Designing an antibody Fv against a Thermoproteota DUF1257 domain-containing protein

Target sequence: MVMSHWTVAKVQIKNPNMDLLKKALQIIAKELNVNKVVENYVVHGYRHSQQCQLAIPIRLKYGNGYGVHIDKHGNVNVVVDDHGAPLSSQQFANKLVQYYTALAIMQLAPQLGFQVSQVNELEKGIMIDLVR

Starting Fv, heavy and light variable domains: VH: EVQLQESGPGLVKPGGSLSLSCAASGFTFSDYYMSWVRQTPERGLEWVAYINAKGDAKYAPSTVKGRFTVSRDNAKNTLYLQMNSLTSEDTAVYYCAASEPDQAGSFLYWGQGTLVTVSS VL: DIQMTQSPASLSASVGDRVTITCRASENIYKFLAWYQQKPGKSPKLLVYNAKKLAEGVPSRFSGSGSGTDFSLTISSLQPEDFATYYCQHFYEFTATFGSGTKLEIK

Co-folded model of the target and the binder:
């Protein structure tokens, strides 16, 4: 019996800044002990494939990594066969939103007259302290 | 020593059919995504078929969809193209091409090409 | 469907020149773009994939750049063997389209 689990998890980001998205993925890749984020990568499972703009290659039972697919409408999804994977597609998507949003805030804060004084990773999110 | 060799040239009348084959050697054929690409001086290069490594997902542009069918036999290291309802617009040099297992979008290996002529 | 507009259609240059060929996509194709070289009577040869990465064995005088809709191929110092026709090609959602080509001729 094949126990593959091809999953698609929506990332609550639309029309992302691709440089920030790649940086967010690099953080997740480091947490997964993977040395790289790749571009233009076909993620597969047992019976499925998706061409992805960005991916974290990792050997999985039926798959070859976590992919980030952005459709022509700017919708962002994580795709992976997550059977035996270190993160589910939803856990990965949640981390991606958290890191992307934090990076976006850190990029914008100086333009709005703030300085980033502290960045803390909490169990359910990232807290960014701003000062004027 | 990677080699891709298309079947020999073909001449067919309009409305006719022709089957092309491409013999592969020097790589693990069953791991590679395969394509057919045709070329004329007027239109340049045109992709006409794409098939995944297993052979269970196939793609074609609207210009040939329903008339051209790509298939593969991984036990024989052979790619096929069945072309039906041919017109003079299908006259071209036909190439088979292979993409690396994790870079399906770039055509790394190419055959030498075979001429298909559709003429009365 | 995504249209690829390649320019110029032809280009005359001398050995040693720096040349740039451009390719524009009608929609955002991210980095899903490749460049090919084709000499008369020969099959195309992959030069660049993923917009910027050189294929194995391709001389370093070739470089690709761009992302999104605007892409270029640059040859930093032309050699006699570089006079050929060059094609861009996108691959997006398991479909491919080639540019119309740029013929690079000796001046």
């Amino acid at each position: 019996m094949v126990m593959s689990h091809w999953t698609v998890a929506k990332v609550q980001i639309k029309n992302p800044n691709m440089d920030l998205l790649k940086k967010a993925l690099q953080i997740i890749a480091k947490e997964l002990n993977v040395n790289k984020v790749v571009e233009n990568y076909v993620v597969h499972g047992y019976r499925h494939s998706q061409q992805c703009q960005l991916a974290i290659p990792i050997r999985l039972k039926y798959g070859n990594g976590y992919g980030v697919h952005i459709d022509k409408h700017g919708n962002v999804n994580v795709v992976v066969d997550d059977h035996g994977a270190p993160l589910s597609s939803q856990q990965f998507a949640n981390k991606l939103v958290q890191y992307y949003t934090a990076l976006a805030i850190m990029q914008l804060a100086p333009q709005l007259g703030f300085q980033v004084s502290q960045v803390n990773e909490l169990e359910k999110g990232i807290m960014i302290d701003l000062v004027r | 020593e990677v080699q891709l060799q298309e079947s020999g040239p073909g001449l067919v009348k309009p409305g006719g059919s022709l089957s092309l084959s491409c013999a592969a050697s020097g790589f693990t054929f069953s791991d590679y995504y395969m394509s057919w690409v045709r070329q004329t001086p007027e239109r340049g290069l045109e992709w006409v078929a794409y098939i995944n490594a297993k052979g269970d997902a196939k793609y074609a542009p609207s210009t040939v969809k329903g008339r051209f069918t790509v298939s593969r036999d991984n036990a024989k290291n052979t790619l096929y193209l069945q072309m039906n309802s041919l017109t003079s617009e299908d006259t071209a040099v036909y190439y088979c091409a292979a993409s690396e297992p994790d870079q399906a979008g770039s055509f790394l290996y190419w055959g030498q090409g075979t001429l298909v002529t559709v003429s009365s | 469907d995504i249209q690829m507009t390649q320019s110029p259609a032809s280009l005359s240059a001398s050995v040693g020149d720096r040349v740039t060929i451009t390719c524009r996509a009608s929609e955002n194709i991210y980095k899903f773009l490749a460049w090919y070289q084709q000499k008369p009577g020969k099959s195309p040869k992959l030069l660049v994939y993923n917009a910027k990465k050189l294929a194995e064995g391709v001389p370093s005088r070739f470089s690709g750049s761009g992302s999104g809709t605007d892409f270029s191929l640059t040859i930093s110092s032309l050699q006699p063997e570089d006079f050929a026709t060059y094609y861009c090609q996108h691959f997006y959602e398991f479909t491919a389209t080639f540019g119309s080509g740029t013929k690079l001729e000796i001046k």

The site centered on target strand residues Y41, V42, H44, S49 to Q53 and H69 to D71, bordered by helix residue M18 and loop residues E39, N40, Y46 and N64. Numbering is sequential along each chain, and residues marked heavy or light belong to the antibody. All structures were modeled, so every binding effect here is a prediction rather than a measurement. Each round was compared with the parent sequence, the best design up to then.

Round 1. Heavy Y33->L + light Y30->H made predicted binding much weaker. Heavy Y33 in CDR-H1 had rested on target V42, and light Y30 in CDR-L1 on target M18, Q53 and I70. Both replacements were smaller and may have covered these surfaces poorly, but the variant had no reliable placement to inspect.

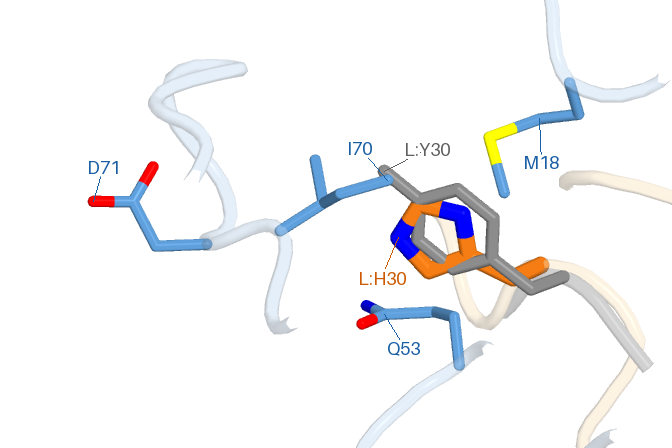
Light Y30->H near target M18, Q53, I70 and D71, with the old side chain gray, the new one orange and target residues blue. These views use one predicted model apiece and draw its polar contacts as dashes; the text follows the consensus of the predictions, so the two can differ.

Round 2. With heavy D102->K + light Y30->M + light F32->Y, computed binding went down sharply. Heavy D102 in CDR-H3 had lain against target Y41, and light F32 in CDR-L1 against target N40 and Q51 to Q53. A reversed charge, a lost ring and an added hydroxyl came together, and no dependable model separated their effects.

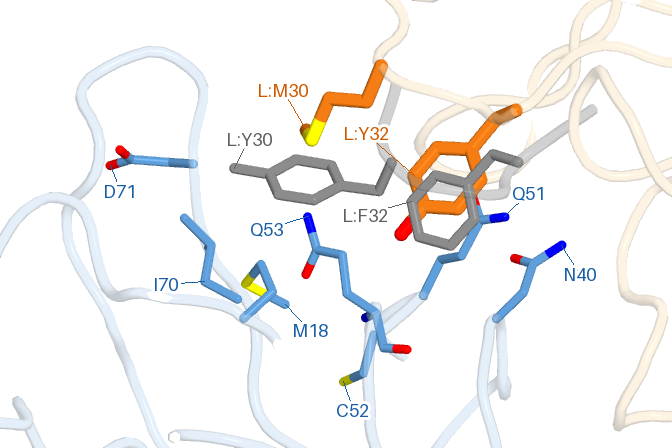
Light F32->Y and light Y30->M near target M18, N40, Q51 to Q53, I70 and D71.

Round 3. Light Y30->I + light F94->M was predicted to impair binding severely. Light F94 in CDR-L3 had covered target V42 and S49. Both edits stayed hydrophobic yet gave no convincing complex, suggesting that shape mattered at one or both positions.

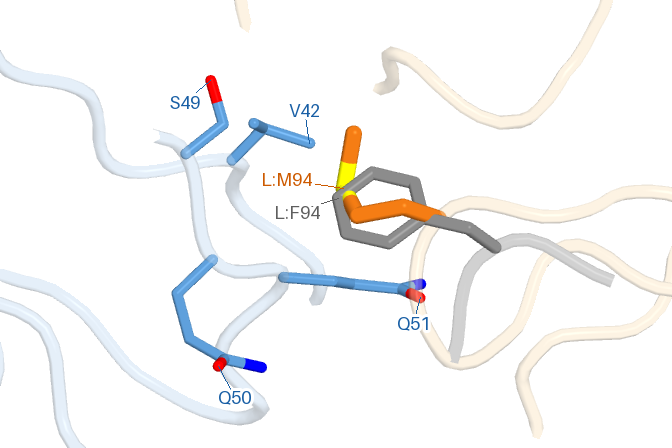
Light F94->M near target V42, S49, Q50 and Q51.

Round 4. Predicted affinity decreased greatly with heavy Y33->P + light Y30->I, and the binding geometry became uncertain. The rings against target V42 and I70 were gone, and proline may also have distorted CDR-H1.

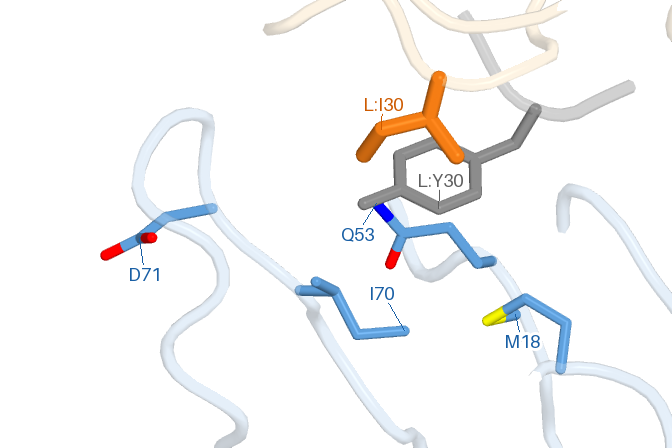
Light Y30->I near target M18, Q53, I70 and D71.

Round 5. The variant heavy D102->E + light Y30->D + light F32->M was predicted to bind far more weakly. Its contacts could not be established. One plausible cost was placing a charge at light 30, where tyrosine had covered the nonpolar target M18 and I70.

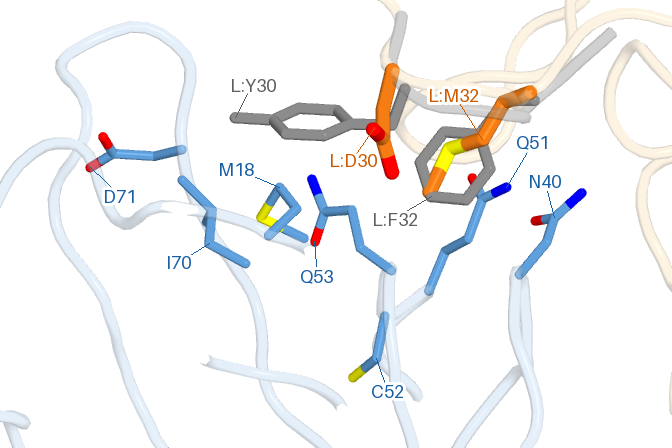
Light F32->M and light Y30->D near target M18, N40, Q51 to Q53, I70 and D71.

Round 6. For heavy D102->T + light Y30->A, computed binding went down steeply, with no trustworthy model. Alanine probably could not span target M18, Q53 and I70, though the change beside target Y41 could have contributed. Every replacement of light Y30 had fared badly, always alongside other edits.

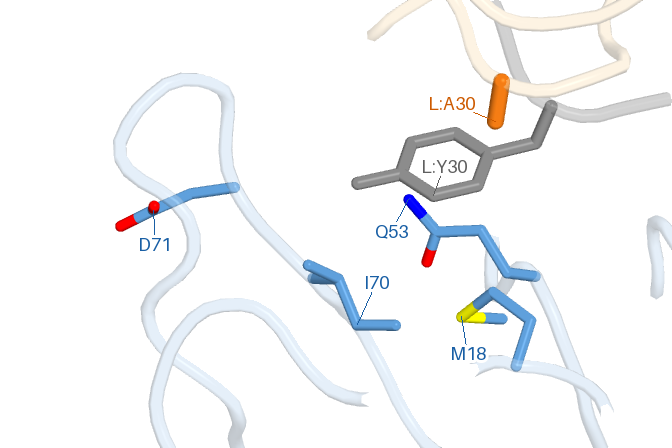
Light Y30->A near target M18, Q53, I70 and D71.

Round 7. Heavy Y33->D + heavy Q103->V + light E93->G gave much weaker predicted binding and no settled placement. Heavy Q103 in CDR-H3 had only grazed target E39 and N40. Light E93 in CDR-L3 had hydrogen-bonded to target H69 and, through its backbone, to target Q51. Glycine may have loosened that loop, while aspartate probably suited the nonpolar target V42 poorly.

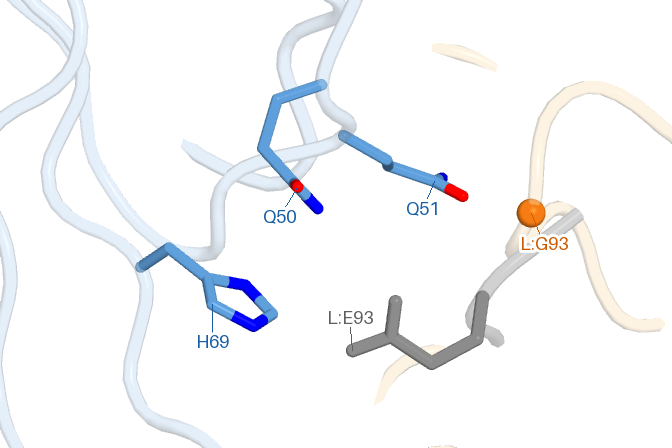
Light E93->G near target Q50, Q51 and H69.

Round 8. Heavy D102->N + light F32->L + light F94->Y was predicted to impair binding greatly. These fairly conservative edits altered residues lying against target Y41, Q51 and V42, respectively. The old contacts did not explain so large a loss, and new ones could not be assigned.

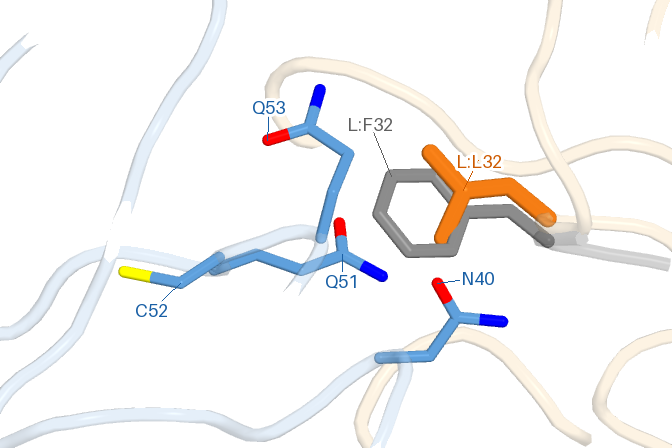
Light F32->L near target N40, Q51, C52 and Q53.

Round 9. After heavy Y33->D + heavy L108->D + light Y92->Q, predicted affinity decreased sharply and the complex was poorly defined. Heavy L108 in CDR-H3 had made no lasting contact, and light Y92 in CDR-L3 had only brushed target Q51, Q53 and I70 to K72. Losing the ring against target V42 was a possible cause, as was disturbed loop support.

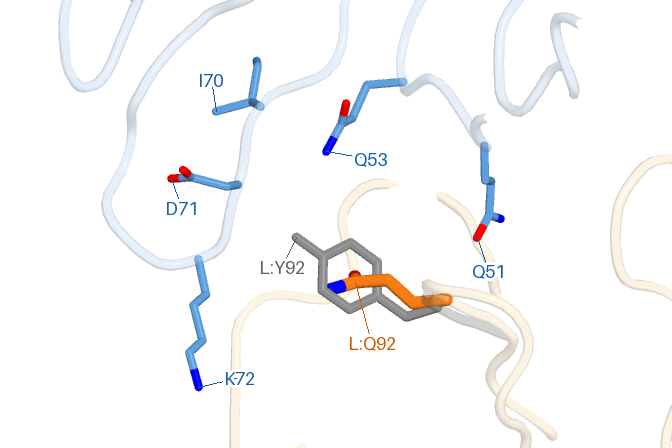
Light Y92->Q, overlaid on the parent's pose, near target Q51, Q53, I70, D71 and K72.

Round 10. Predicted binding was far weaker with light F32->Q + light F94->N. Polar amides replaced the rings lying on target N40, Q51 to Q53, V42 and S49. Lost packing may have been responsible, but no credible arrangement emerged to show where.

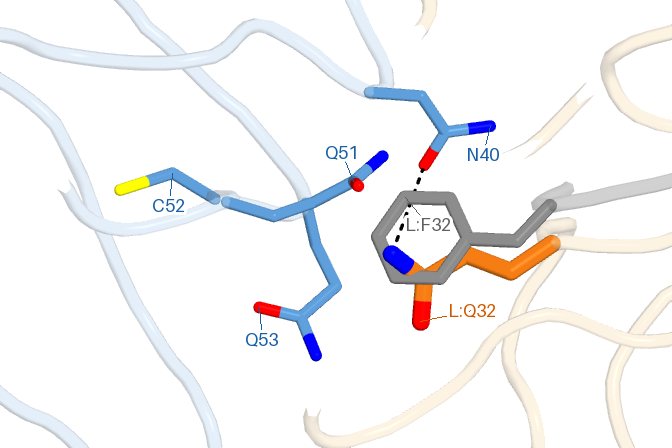
Light F32->Q near target N40, Q51, C52 and Q53.

Round 11. Light F91->H + light Y92->P sent computed binding far down. Light F91 in CDR-L3 had pressed against target Q51 and hydrogen-bonded to it through the backbone. A neighboring proline could have bent that backbone, although the model was too uncertain to tell.

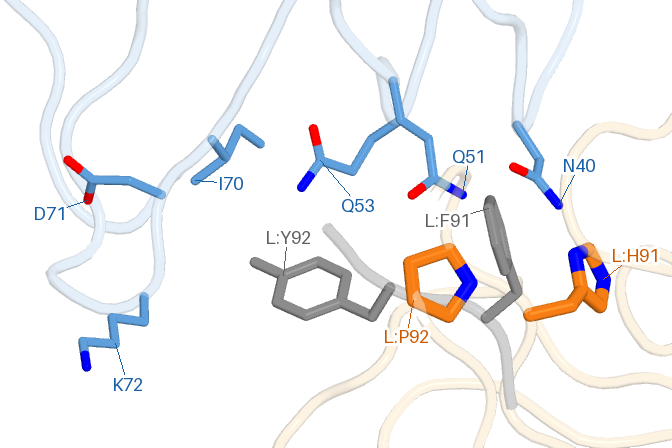
Light Y92->P and light F91->H, overlaid on the parent's pose, near target N40, Q51, Q53, I70, D71 and K72.

Round 12. With heavy K54->L + heavy G105->N + light E93->G, the Fv was predicted to bind much more weakly and lacked a clear placement. Heavy K54 in CDR-H2 had just reached target Y46, and heavy G105 in CDR-H3 had no stable contact. Removing one glycine and adding another may have reshaped the loops, besides costing the side-chain bond to target H69.

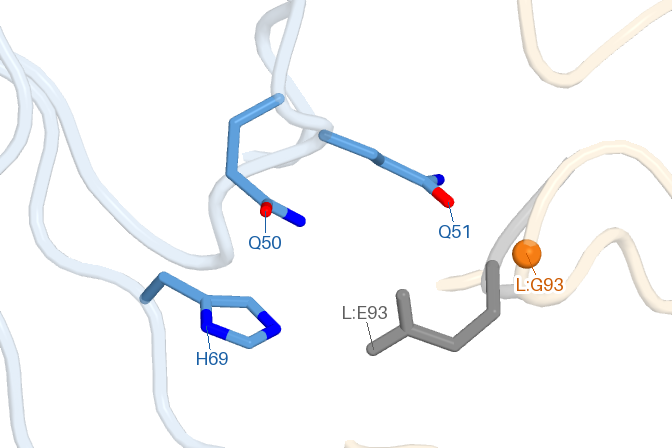
Light E93->G, overlaid on the parent's pose, near target Q50, Q51 and H69.

Round 13. Light F32->L + light F91->Y decreased predicted affinity greatly. Both phenylalanines had packed against target Q51, so their joint replacement may have spoiled the fit around it. No usable model showed how, and the starting design remained the parent sequence.

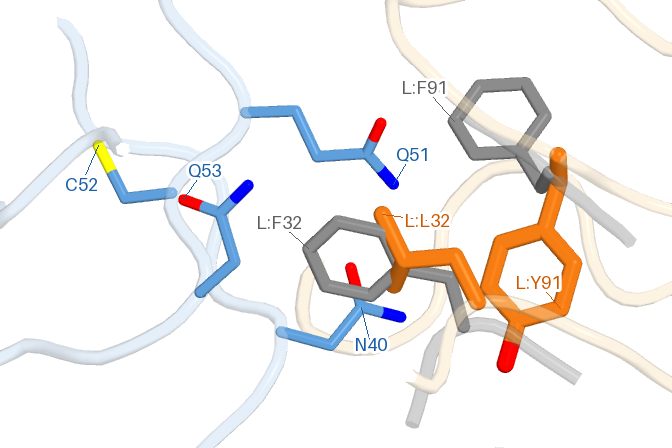
Light F32->L and light F91->Y near target N40, Q51, C52 and Q53.

Round 14. Heavy P101->M + heavy Q103->F + light F32->S was predicted to improve binding. In CDR-H3, heavy P101 had made no steady contact, whereas methionine lay against target H44 and hydrogen-bonded to it through the backbone. Unlike proline, it has a backbone NH to donate. Heavy F103 exchanged a glancing contact for packing on the aromatic target Y41, and light S32 traded packing for hydrogen bonds to target N40 and Q51.

Nearby, heavy Y33 gained packing on target H44, while heavy D102 formed a backbone-to-backbone hydrogen bond with target V42 and also bonded to target N64. CDR-H3 seemed better seated along the strand, though no edit was tested alone. All three were carried into the new parent sequence.

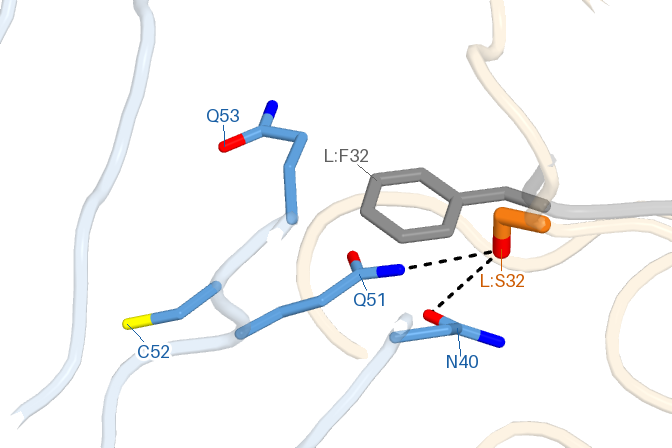
Light F32->S near target N40, Q51, C52 and Q53.

Round 15. Heavy Y33->R + heavy K54->D made computed binding go down sharply, leaving no reliable complex. In the parent sequence, heavy Y33 had packed on target H44 and hydrogen-bonded to target S49, while heavy K54 had bonded to the backbone of target Y46. Arginine may have fitted less well than the ring, and aspartate could not stand in for lysine as a donor. Neither edit was kept.

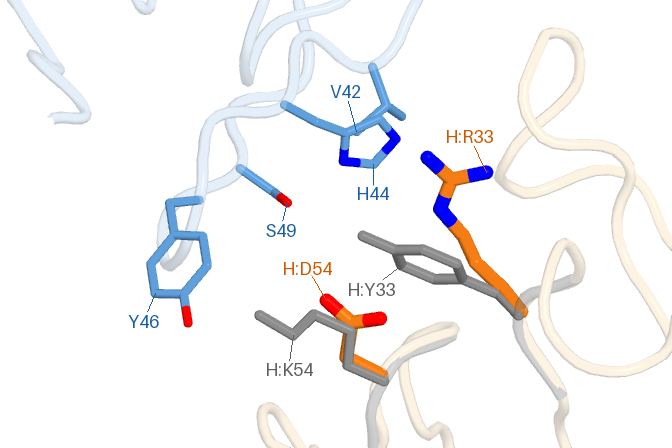
Heavy Y33->R and heavy K54->D, overlaid on the parent's pose, near target V42, H44, Y46 and S49.

Round 16. Predicted affinity increased with heavy S106->N + light S32->M. Methionine replaced serine's hydrogen bonds with packing on target N40, Q51 and Q53, its flexible chain plausibly adapting to them. Heavy 106 in CDR-H3 had no steady contact before or after, though an indirect effect was possible. Hydrogen bonds appeared from heavy D102 to target H44 and from light Y92 to target H69, while light N50 and light F94 lost packing on target N40 and V42, respectively.

Both edits entered the parent sequence. Light M32 had also appeared in round 5, so that loss probably reflected the accompanying edits or the earlier CDR-H3.

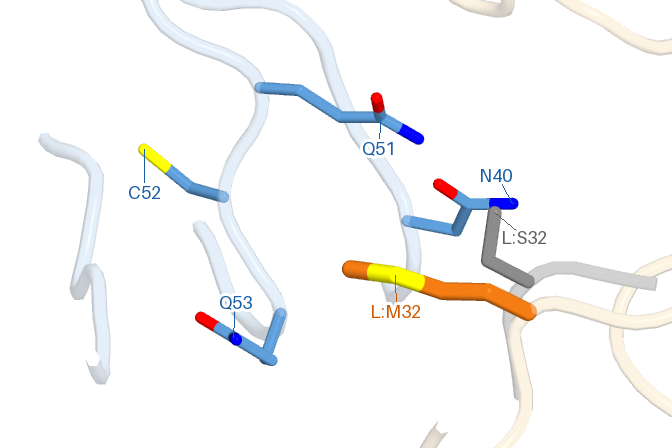
Light S32->M near target N40, Q51, C52 and Q53.

Round 17. With heavy D102->E + light F91->L, predicted binding was weaker. Glutamate kept the packing on target Y41 and the backbone bond to target V42 but lost the hydrogen bonds to target H44 and N64, perhaps through its extra length. Leucine kept the backbone bond to target Q51 without packing against it. Light Y92 also lost its bond to target H69. New bonds from light E93 to target Q50 and H69, and renewed light F94 packing on target V42, apparently did not compensate, and the edits were dropped.

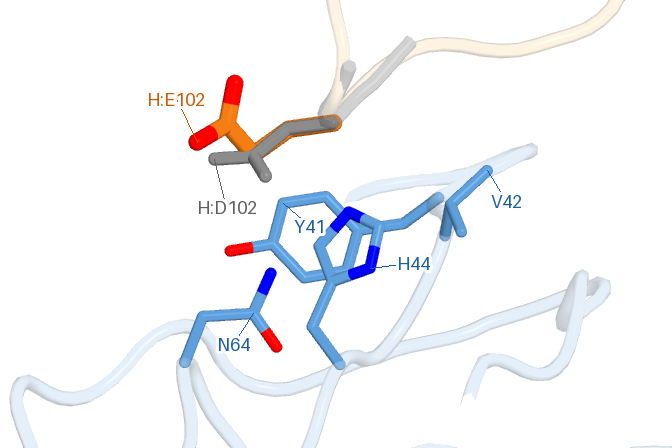
Heavy D102->E near target Y41, V42, H44 and N64.

The best design came from round 16 and differed from the start by heavy P101->M + heavy Q103->F + heavy S106->N + light F32->M. Its predicted binding was much stronger than the starting design's, with moderate confidence in the modeled interface.

Final sequence: VH: EVQLQESGPGLVKPGGSLSLSCAASGFTFSDYYMSWVRQTPERGLEWVAYINAKGDAKYAPSTVKGRFTVSRDNAKNTLYLQMNSLTSEDTAVYYCAASEMDFAGNFLYWGQGTLVTVSS VL: DIQMTQSPASLSASVGDRVTITCRASENIYKMLAWYQQKPGKSPKLLVYNAKKLAEGVPSRFSGSGSGTDFSLTISSLQPEDFATYYCQHFYEFTATFGSGTKLEIK

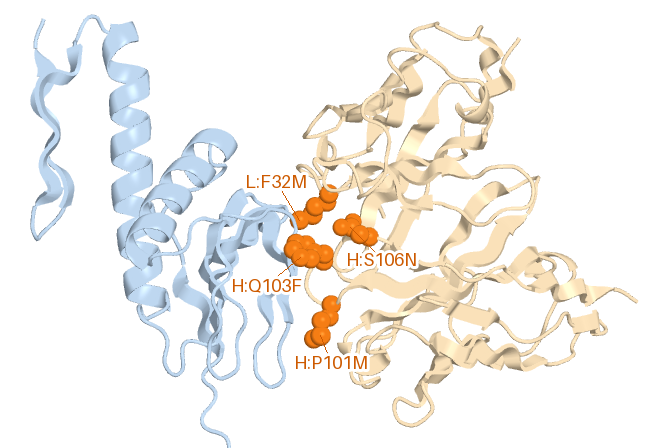
The whole final complex, with the target pale blue, the Fv pale orange and side chains that differ from the start as orange spheres.

For this target, the predictions favored a CDR-H3 seated along target Y41 to H44: methionine at heavy 101 against target H44, a short aspartate at heavy 102 bonding to target H44 and N64, and an aromatic ring at heavy 103 against target Y41. Heavy Y33 added a ring against target H44, and heavy K54 a donor for the target Y46 backbone.

They also favored light Y30 over target M18, Q53 and I70, and a flexible methionine at light 32 across target N40, Q51 and Q53. Target Q51 was held by the light F91 ring and the backbones of light F91 and light E93, while light Y92 bonded to target H69. Light K31 formed a salt bridge with target E39, and light N50 bonded to the target E39 backbone and target N40, though neither position was varied.

The predictions argued against replacing light Y30, heavy Y33, heavy D102 or light F91, and against putting proline at light 92 or glycine at light 93. Since every round combined edits, these preferences were firmer for the combinations than for any single position.